# Fitting a nanobody to a globin

The starting design is a 120-residue nanobody that meets its target, a globin, with all three binding loops: CDR1, CDR2 and CDR3.

Starting design: QGQLVESGGGLVQPGGSLRLSCADAGSDGKIIGIGWYRQAPGKERELVARIDLGIFIYYADFVKGRFTISRDNAKSTLYLQMNSLKPEDTAMYYCAKKLLYSDGGTELYWGQGTRVTVSA

Target: MQEPNAKTPFEWIGGEPVIRSMVDRFYDLMDLEPGYAALRAAHGSSLDKARDHLFWFLCGWMGGPDYFVERFGHPRLRARHMPFKIGILERDQWLACMDQSMGDTGIDPVLRERLKTSFFQTADWMRNVGA

Predicted complex (target, then binder):
Amino acid sequence: MQEPNAKTPFEWIGGEPVIRSMVDRFYDLMDLEPGYAALRAAHGSSLDKARDHLFWFLCGWMGGPDYFVERFGHPRLRARHMPFKIGILERDQWLACMDQSMGDTGIDPVLRERLKTSFFQTADWMRNVGA
Amino acid sequence: QGQLVESGGGLVQPGGSLRLSCADAGSDGKIIGIGWYRQAPGKERELVARIDLGIFIYYADFVKGRFTISRDNAKSTLYLQMNSLKPEDTAMYYCAKKLLYSDGGTELYWGQGTRVTVSA
Repeated sequence: MQEPNAKTPFEWIGGEPVIRSMVDRFYDLMDLEPGYAALRAAHGSSLDKARDHLFWFLCGWMGGPDYFVERFGHPRLRARHMPFKIGILERDQWLACMDQSMGDTGIDPVLRERLKTSFFQTADWMRNVGA
Repeated sequence: QGQLVESGGGLVQPGGSLRLSCADAGSDGKIIGIGWYRQAPGKERELVARIDLGIFIYYADFVKGRFTISRDNAKSTLYLQMNSLKPEDTAMYYCAKKLLYSDGGTELYWGQGTRVTVSA
């Protein structure tokens, strides 16, 4: 039998405040940790726009508000907050950095493991169509 | 990208069952959410059940275990099994999908709806 009222990923993670915290930690780690140097190098000198873009994207991606659509419109926008133009090394660093951020911000361990799968599937799909 | 076509609605007595189907003619992006919504006369459209990221299943509180969402990926068809139907379940039922595109954009697509009427 299954949960009688399973939450959306957005609700399960804790909504906007938790997603914001996770995104901020993700980019802090990218600036601070030598293990993410290739990923950091794929970004510009400031991460401020990337922080906002990823936050907006993840809210909608997890089943919450579609802020990315509200800000950039439907599929006509070519600039992406996800690093669509990165190689396998940068993708792997992205996934590892996001996993570390989920741990550091206290994401429910069950949700964290499921999101790791979802992040990989999305990143893999985007690399195959975008790179 | 293809159309969503709902079917399976109809008139049913309280306590009865219906199975709604939503045929998806094809998608030109990655489906990241797909589910059922309903709209009763004079009310706002509300989420009934949804599958997010292929693995997260949500049901609205009013469902109370009476409905089951499922998807047959081979047939590109989404289902809603509705049991123990009540008069307050009377509504137009819509399926919807959210697609992710390679530029990071998303789009929400709706079917035309199928009517469910629950009355004695």

Numbering is sequential along each chain, not by an antibody scheme, and residues belong to the binder unless marked as the target's. CDR1 rests Lys30 on target Thr122 and Trp125. CDR2 sets Leu53 against target Trp61 and Ser118, and Phe56 among target Pro9, Trp12, Leu111, Arg114 and Leu115. In CDR3, Leu100 meets target Phe57, Trp125 and Met126, while Lys98 forms a salt bridge with target Asp66.

All structures and binding outcomes here come from computation, not measurement. Each candidate is built from and compared with the best design so far, and only a superior candidate passes its mutations on.

## The CDR2 face and its neighbours

Problem: What follows from leucine in place of Ile32, tyrosine in place of Phe56 and alanine in place of Thr106?

Solution: The candidate is inferior by the score. The pose shifts, and Tyr56 keeps target Pro9 and Trp12 but loses target Leu111, Arg114 and Leu115. Its hydroxyl may suit this largely nonpolar patch poorly. Leu32 still meets target Trp61, and position 106 remains peripheral.

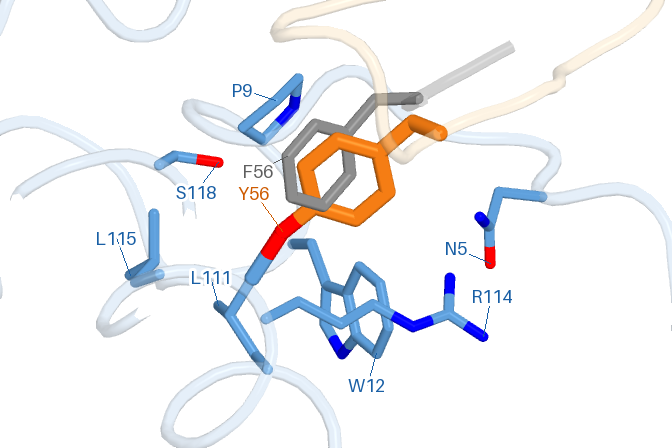
Tyrosine (orange) in place of Phe56 (gray), with target residues in blue, including Pro9, Trp12 and Leu115. Dashes in these pictures mark polar contacts in a single prediction; a bond that most other predictions lack is treated as absent in the text.

Problem: How does a candidate fare with tyrosine in place of Leu53, arginine in place of Gly104 and tyrosine in place of Glu107?

Solution: It is far inferior by the score. No reliable pose emerges, so the new contacts are unknown. Tyrosine may crowd the space Leu53 fills beside target Trp61, though all three mutations add bulk.

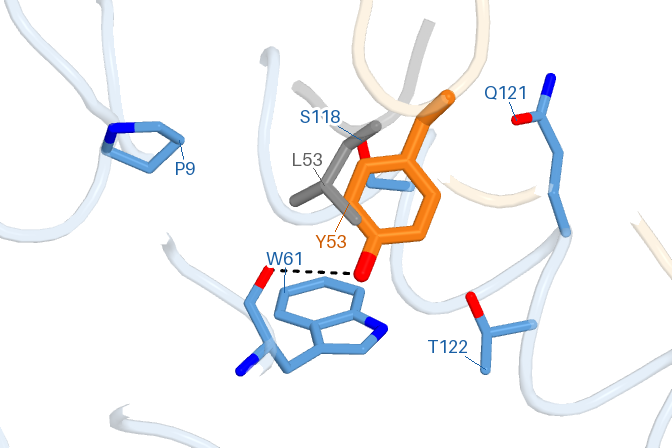
Tyrosine in place of Leu53, with target Trp61, Ser118 and Thr122.

Problem: What about valine in place of Leu53, glutamine in place of Ile57 and phenylalanine in place of Tyr58?

Solution: The result is inferior by the score, and its placement is uncertain. Ile57 has no stable contact to lose, whereas the shorter valine might fail to span target Trp61 and Ser118 as leucine does.

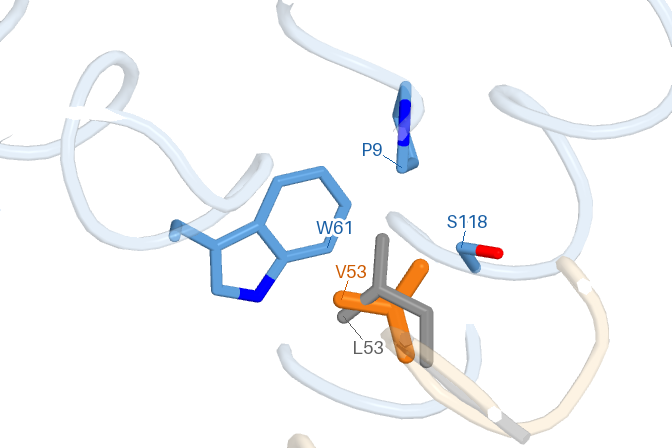
Valine in place of Leu53, with target Pro9, Trp61 and Ser118.

Problem: What happens with tyrosine in place of Leu53, leucine in place of Tyr59 and arginine in place of Lys98?

Solution: This candidate is far inferior by the score and cannot be placed confidently. Tyr53 is again suspect. Arginine preserves charge but may also disturb lysine's bonds to target Asp66 and the target Gly60 backbone.

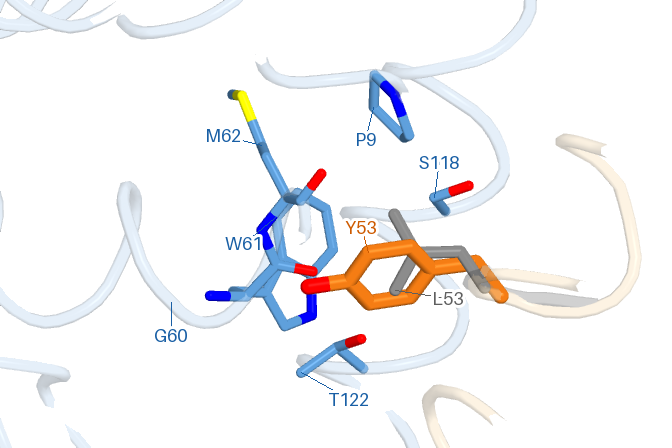
Tyrosine in place of Leu53, laid onto the earlier pose, with target Trp61 and Ser118.

## CDR3 and the target's N-terminal stretch

Problem: What comes of phenylalanine in place of Tyr59, tyrosine in place of Leu100 and leucine in place of Gly104?

Solution: By the score, it is far inferior, with no dependable pose. Of the original residues, only Leu100 is well seated, against target Phe57, Trp125 and Met126. That greasy surface may not accommodate a larger, hydroxyl-bearing ring.

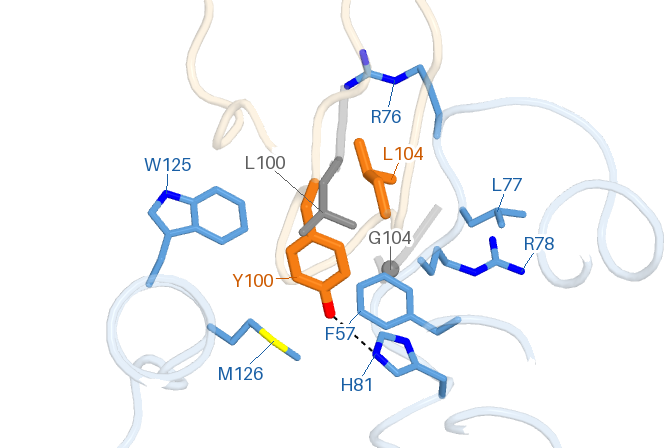
Tyrosine in place of Leu100 and leucine in place of Gly104, with target Phe57, Trp125 and Met126.

Problem: How do leucine in place of Arg50, asparagine in place of Tyr58 and leucine in place of Thr106 compare?

Solution: Together they are far inferior by the score, and the pose is unresolved. Arg50 and Thr106 only graze the target beforehand, so removing the Tyr58 ring from target Lys7 and Thr8 is one plausible cost.

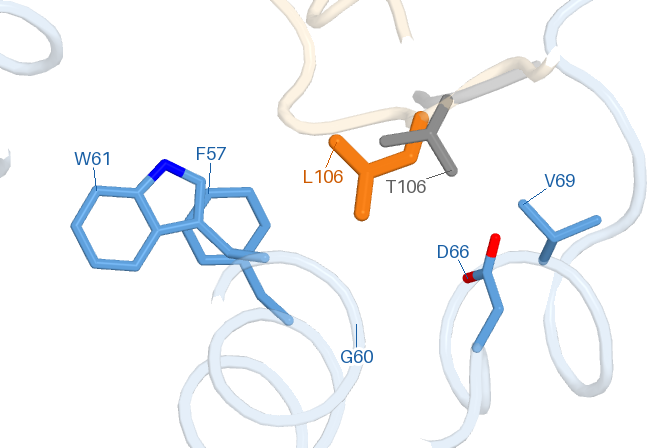
Leucine in place of Thr106, with target Phe57, Asp66 and Val69.

Problem: What is the effect of phenylalanine in place of Gly29, phenylalanine in place of Tyr58 and asparagine in place of Asp103?

Solution: The candidate is about level by the score and is not kept. Phe58 covers target Ala6 through Pro9, suggesting the hydroxyl is dispensable. Positions 29 and 103 remain marginal. Elsewhere, Lys30 and Tyr101 gain contacts, but Lys98 loses its salt bridge.

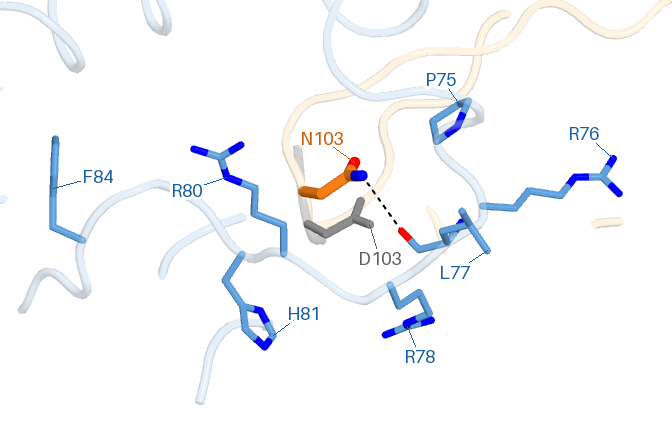
Asparagine in place of Asp103, with target Pro75, Arg78 and His81.

Problem: What results from glutamine in place of Tyr59, leucine in place of Gly104 and tryptophan in place of Glu107?

Solution: This candidate is superior by the score and becomes the best design so far. Positions 59 and 104 go from glancing to firm contact: Gln59 meets target Pro4 and pairs backbones with target Asn5, while Leu104 rests on target Met126. Trp107 trades a hydrogen bond to target His74 for broad contact across target Val69, Gly73, His74 and Pro75. Asp103 also gains a salt bridge to target Arg78. Any of these could contribute.

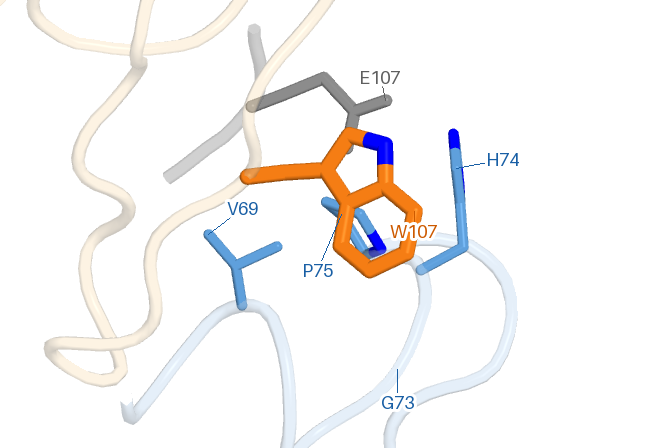
Tryptophan in place of Glu107, with target Val69, Gly73, His74 and Pro75.

## Around target Trp61 and Trp125

Problem: What happens with glutamine in place of Lys30, glutamine in place of Phe56 and threonine in place of Tyr58?

Solution: The outcome is far inferior by the score, without a trustworthy pose. Smaller polar groups probably cannot replace the rings covering target Ala6 through Pro9 and the patch around target Trp12.

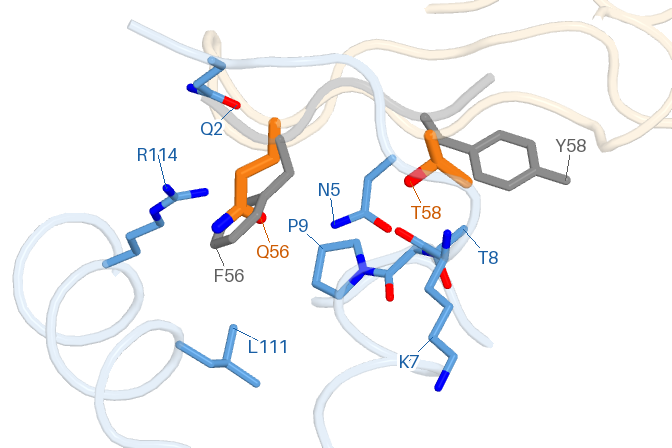
Glutamine in place of Phe56 and threonine in place of Tyr58, laid onto the earlier pose, with target Lys7, Pro9 and Leu111.

Problem: What about tyrosine in place of Leu53, tyrosine in place of Ser102 and isoleucine in place of Thr106?

Solution: It ranks far inferior by the score, and its contacts are indeterminate. Tyr53 recurs in large losses, strengthening the suspicion of crowding near target Trp61 and Ser118, although it is never tested alone.

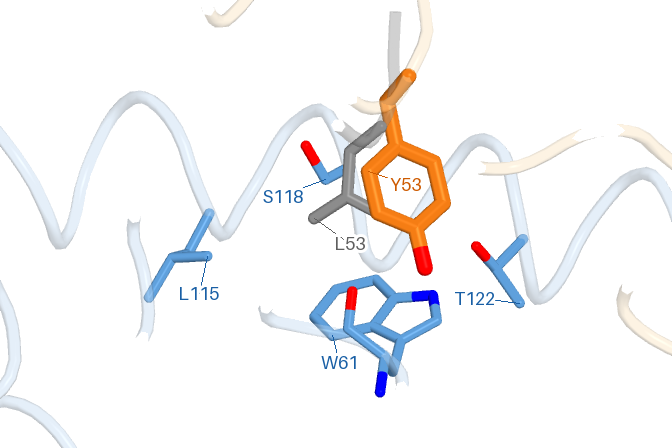
Tyrosine in place of Leu53, laid onto the earlier pose, with target Trp61, Leu115 and Ser118.

Problem: How does a candidate fare with threonine in place of Asp28, leucine in place of Lys30 and tyrosine in place of Asp52?

Solution: It is superior by the score, and all three mutations carry forward. Asp52 meets only target Pro9. In a shifted pose, Tyr52 also covers target Trp61, Met62 and Gly63 and hydrogen-bonds to the target backbone there, plausibly filling unused space. Leu30 keeps target Trp125 and adds target Thr122, while Thr28 makes no lasting contact.

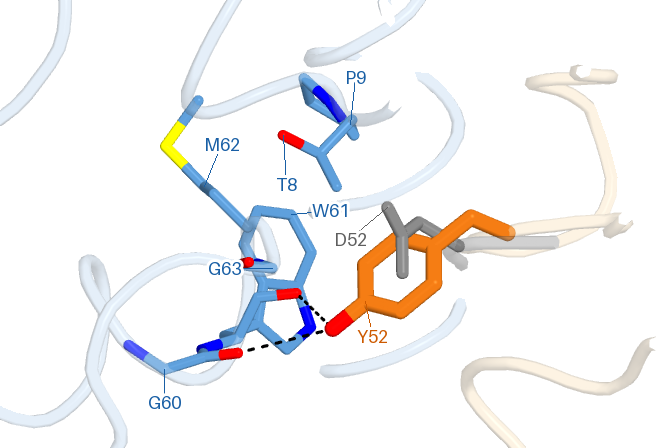
Tyrosine in place of Asp52, with target Pro9 and Gly60 through Gly63.

Problem: What follows from arginine in place of Tyr52, glycine in place of Leu53 and valine in place of Phe56?

Solution: By the score, the candidate is far inferior. Its pose is unreliable, but removing two rings and a leucine probably strips much of CDR2's nonpolar contact with target Pro9, Trp12 and Trp61.

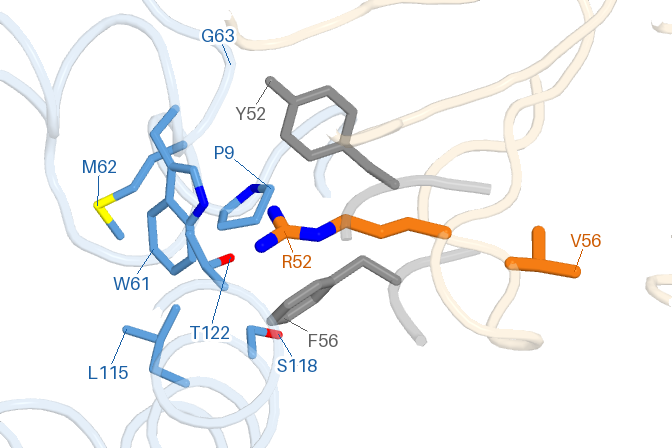
Arginine in place of Tyr52 and valine in place of Phe56, laid onto the earlier pose, with target Pro9, Trp61 and Leu115.

## The target Arg78 region and the CDR2 face

Problem: What comes of serine in place of Gly33, valine in place of Ile55 and glycine in place of Leu104?

Solution: The candidate is superior by the score and is now the best design so far. Val55 stays on target Arg114, adding a hydrogen bond from its own backbone and contact with target Thr117. Ser33 has no steady partner, and the restored Gly104 gives up packing against target Phe57, Phe68 and Met126. These mixed changes do not clearly explain the gain.

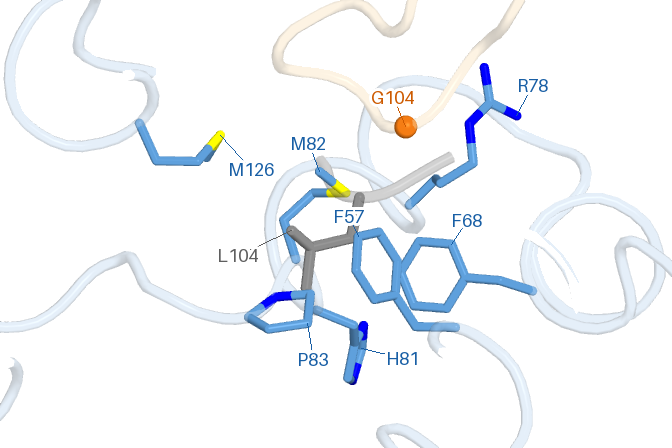
Glycine in place of Leu104, with target Phe57, Phe68 and Met126.

Problem: What results from arginine in place of Tyr52, methionine in place of Tyr58 and serine in place of Asp103?

Solution: This combination is inferior by the score. Arg52 lacks tyrosine's contact with target Pro9, and Ser103 exchanges the salt bridge to target Arg78 for a backbone bond with target Ala79. Either loss may matter. Met58 still lies against target Lys7.

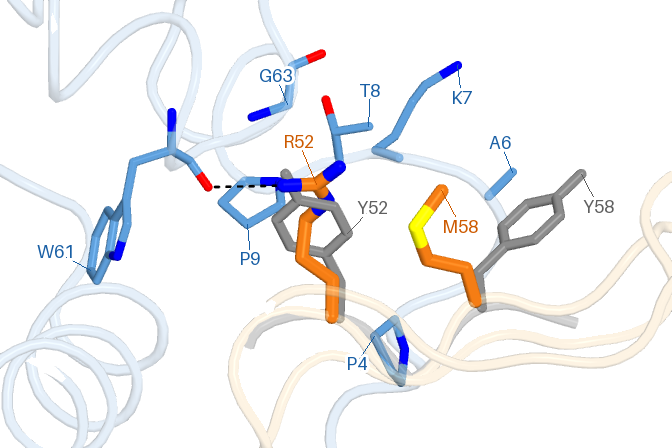
Arginine in place of Tyr52 and methionine in place of Tyr58, with target Lys7, Pro9 and Trp61.

Problem: How do glycine in place of Ser102, proline in place of Asp103 and asparagine in place of Gly104 compare?

Solution: They are inferior by the score. Gly102 and Pro103 hold no stable contact, and Asn104 merely brushes target His74. Losing the Asp103 bonds to target Arg78 is a likely cost.

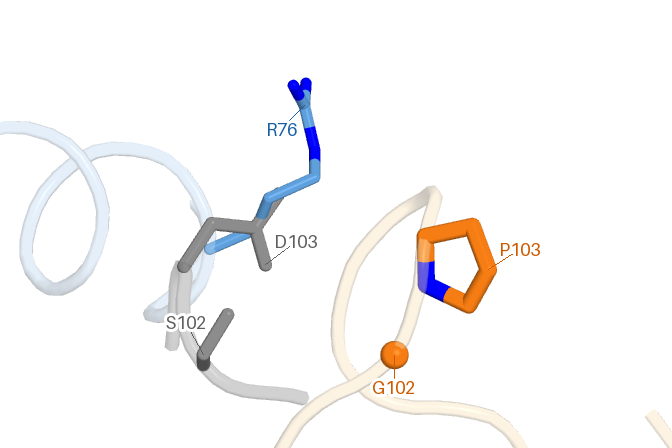
Proline in place of Asp103 and glycine in place of Ser102, with target Arg76 and the old binder laid onto the new pose.

Problem: What is the effect of alanine in place of Leu53, histidine in place of Phe56 and aspartate in place of Thr106?

Solution: The candidate is far inferior by the score, with no credible pose. Alanine probably leaves a gap at target Trp61, histidine brings polarity to the target Trp12 patch, and aspartate could repel nearby target Asp66.

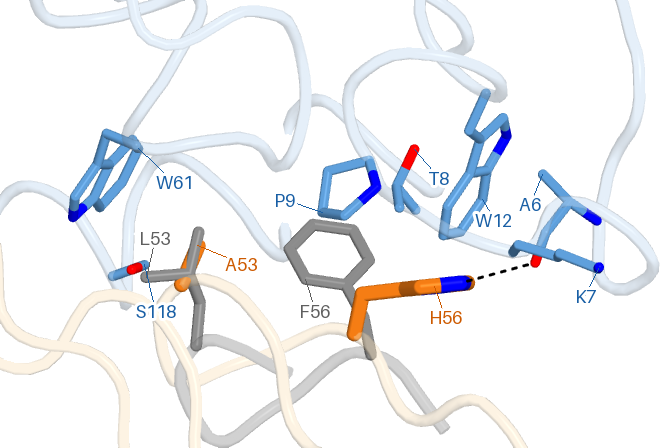
Histidine in place of Phe56 and alanine in place of Leu53, with target Pro9, Trp12 and Trp61.

Problem: What happens with proline in place of Gln59, serine in place of Asp103 and glutamate in place of Gly104?

Solution: By the score, it is inferior. The pose moves, and proline, which lacks a backbone NH, loses Gln59's bond to target Asn5. The salt bridge to target Arg78 disappears too, and Glu104 does not take it over.

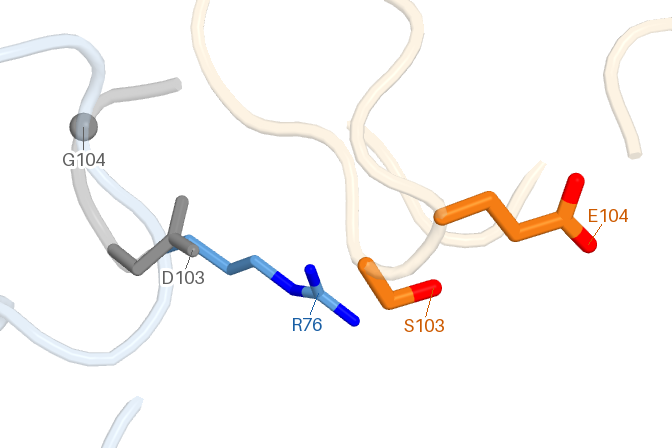
Serine in place of Asp103 and glutamate in place of Gly104, with target Arg76 and the old binder laid onto the new pose.

Problem: What about phenylalanine in place of Tyr52, histidine in place of Leu53 and leucine in place of Ser102?

Solution: The candidate is roughly equal by the score and is not kept. Phe52 retains tyrosine's packing without its hydrogen bonds. His53 bonds to the target Trp61 backbone and Leu102 settles on target Trp125, Met126 and Val129, perhaps compensating.

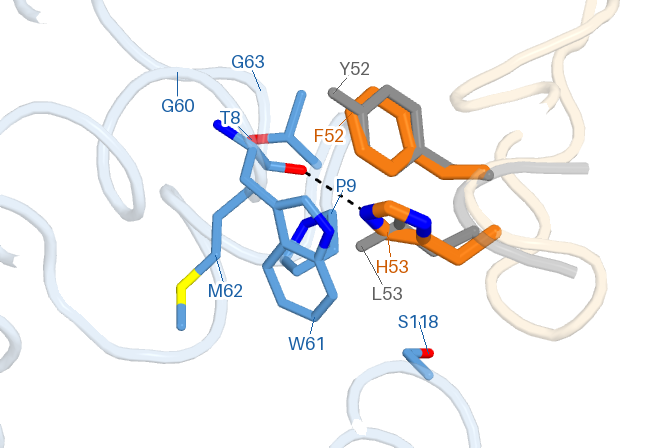
Phenylalanine in place of Tyr52 and histidine in place of Leu53, with target Pro9, Trp61 and Ser118.

## The whole interface

The overall best design is: QGQLVESGGGLVQPGGSLRLSCADAGSTGLIISIGWYRQAPGKERELVARIYLGVFIYQADFVKGRFTISRDNAKSTLYLQMNSLKPEDTAMYYCAKKLLYSDGGTWLYWGQGTRVTVSA

It is far superior to the start by the score, and its interface is confidently predicted. It carries the new residues Thr28, Leu30, Ser33, Tyr52, Val55, Gln59 and Trp107.

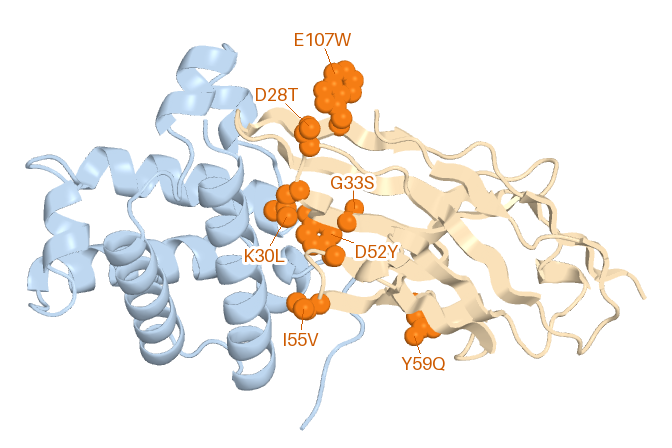
The final complex, with the target pale blue, the binder pale orange and side chains that differ from the start as orange spheres.

Because mutations always come in groups, preferences at single positions are inferences. The predictions favor an interface centred on CDR2: an aromatic ring at 52 over target Pro9, Met62 and Gly63, a medium-sized side chain such as leucine at 53 against target Trp61, and phenylalanine at 56 beside target Trp12. Val55 adds contact with target Arg114, while Arg50, a ring at 58 and the Gln59 backbone engage the target's N-terminal stretch.

On the other loops, they favor leucines at 30 and 100 against target Trp125, and aspartate at 103 opposite target Arg78. Trp107 is retained but is not among the main final contacts.

They disfavor replacing Phe56, putting tyrosine or a small residue at 53, using arginine at 52, removing the ring at 58 and giving up the Asp103 salt bridge once it has formed.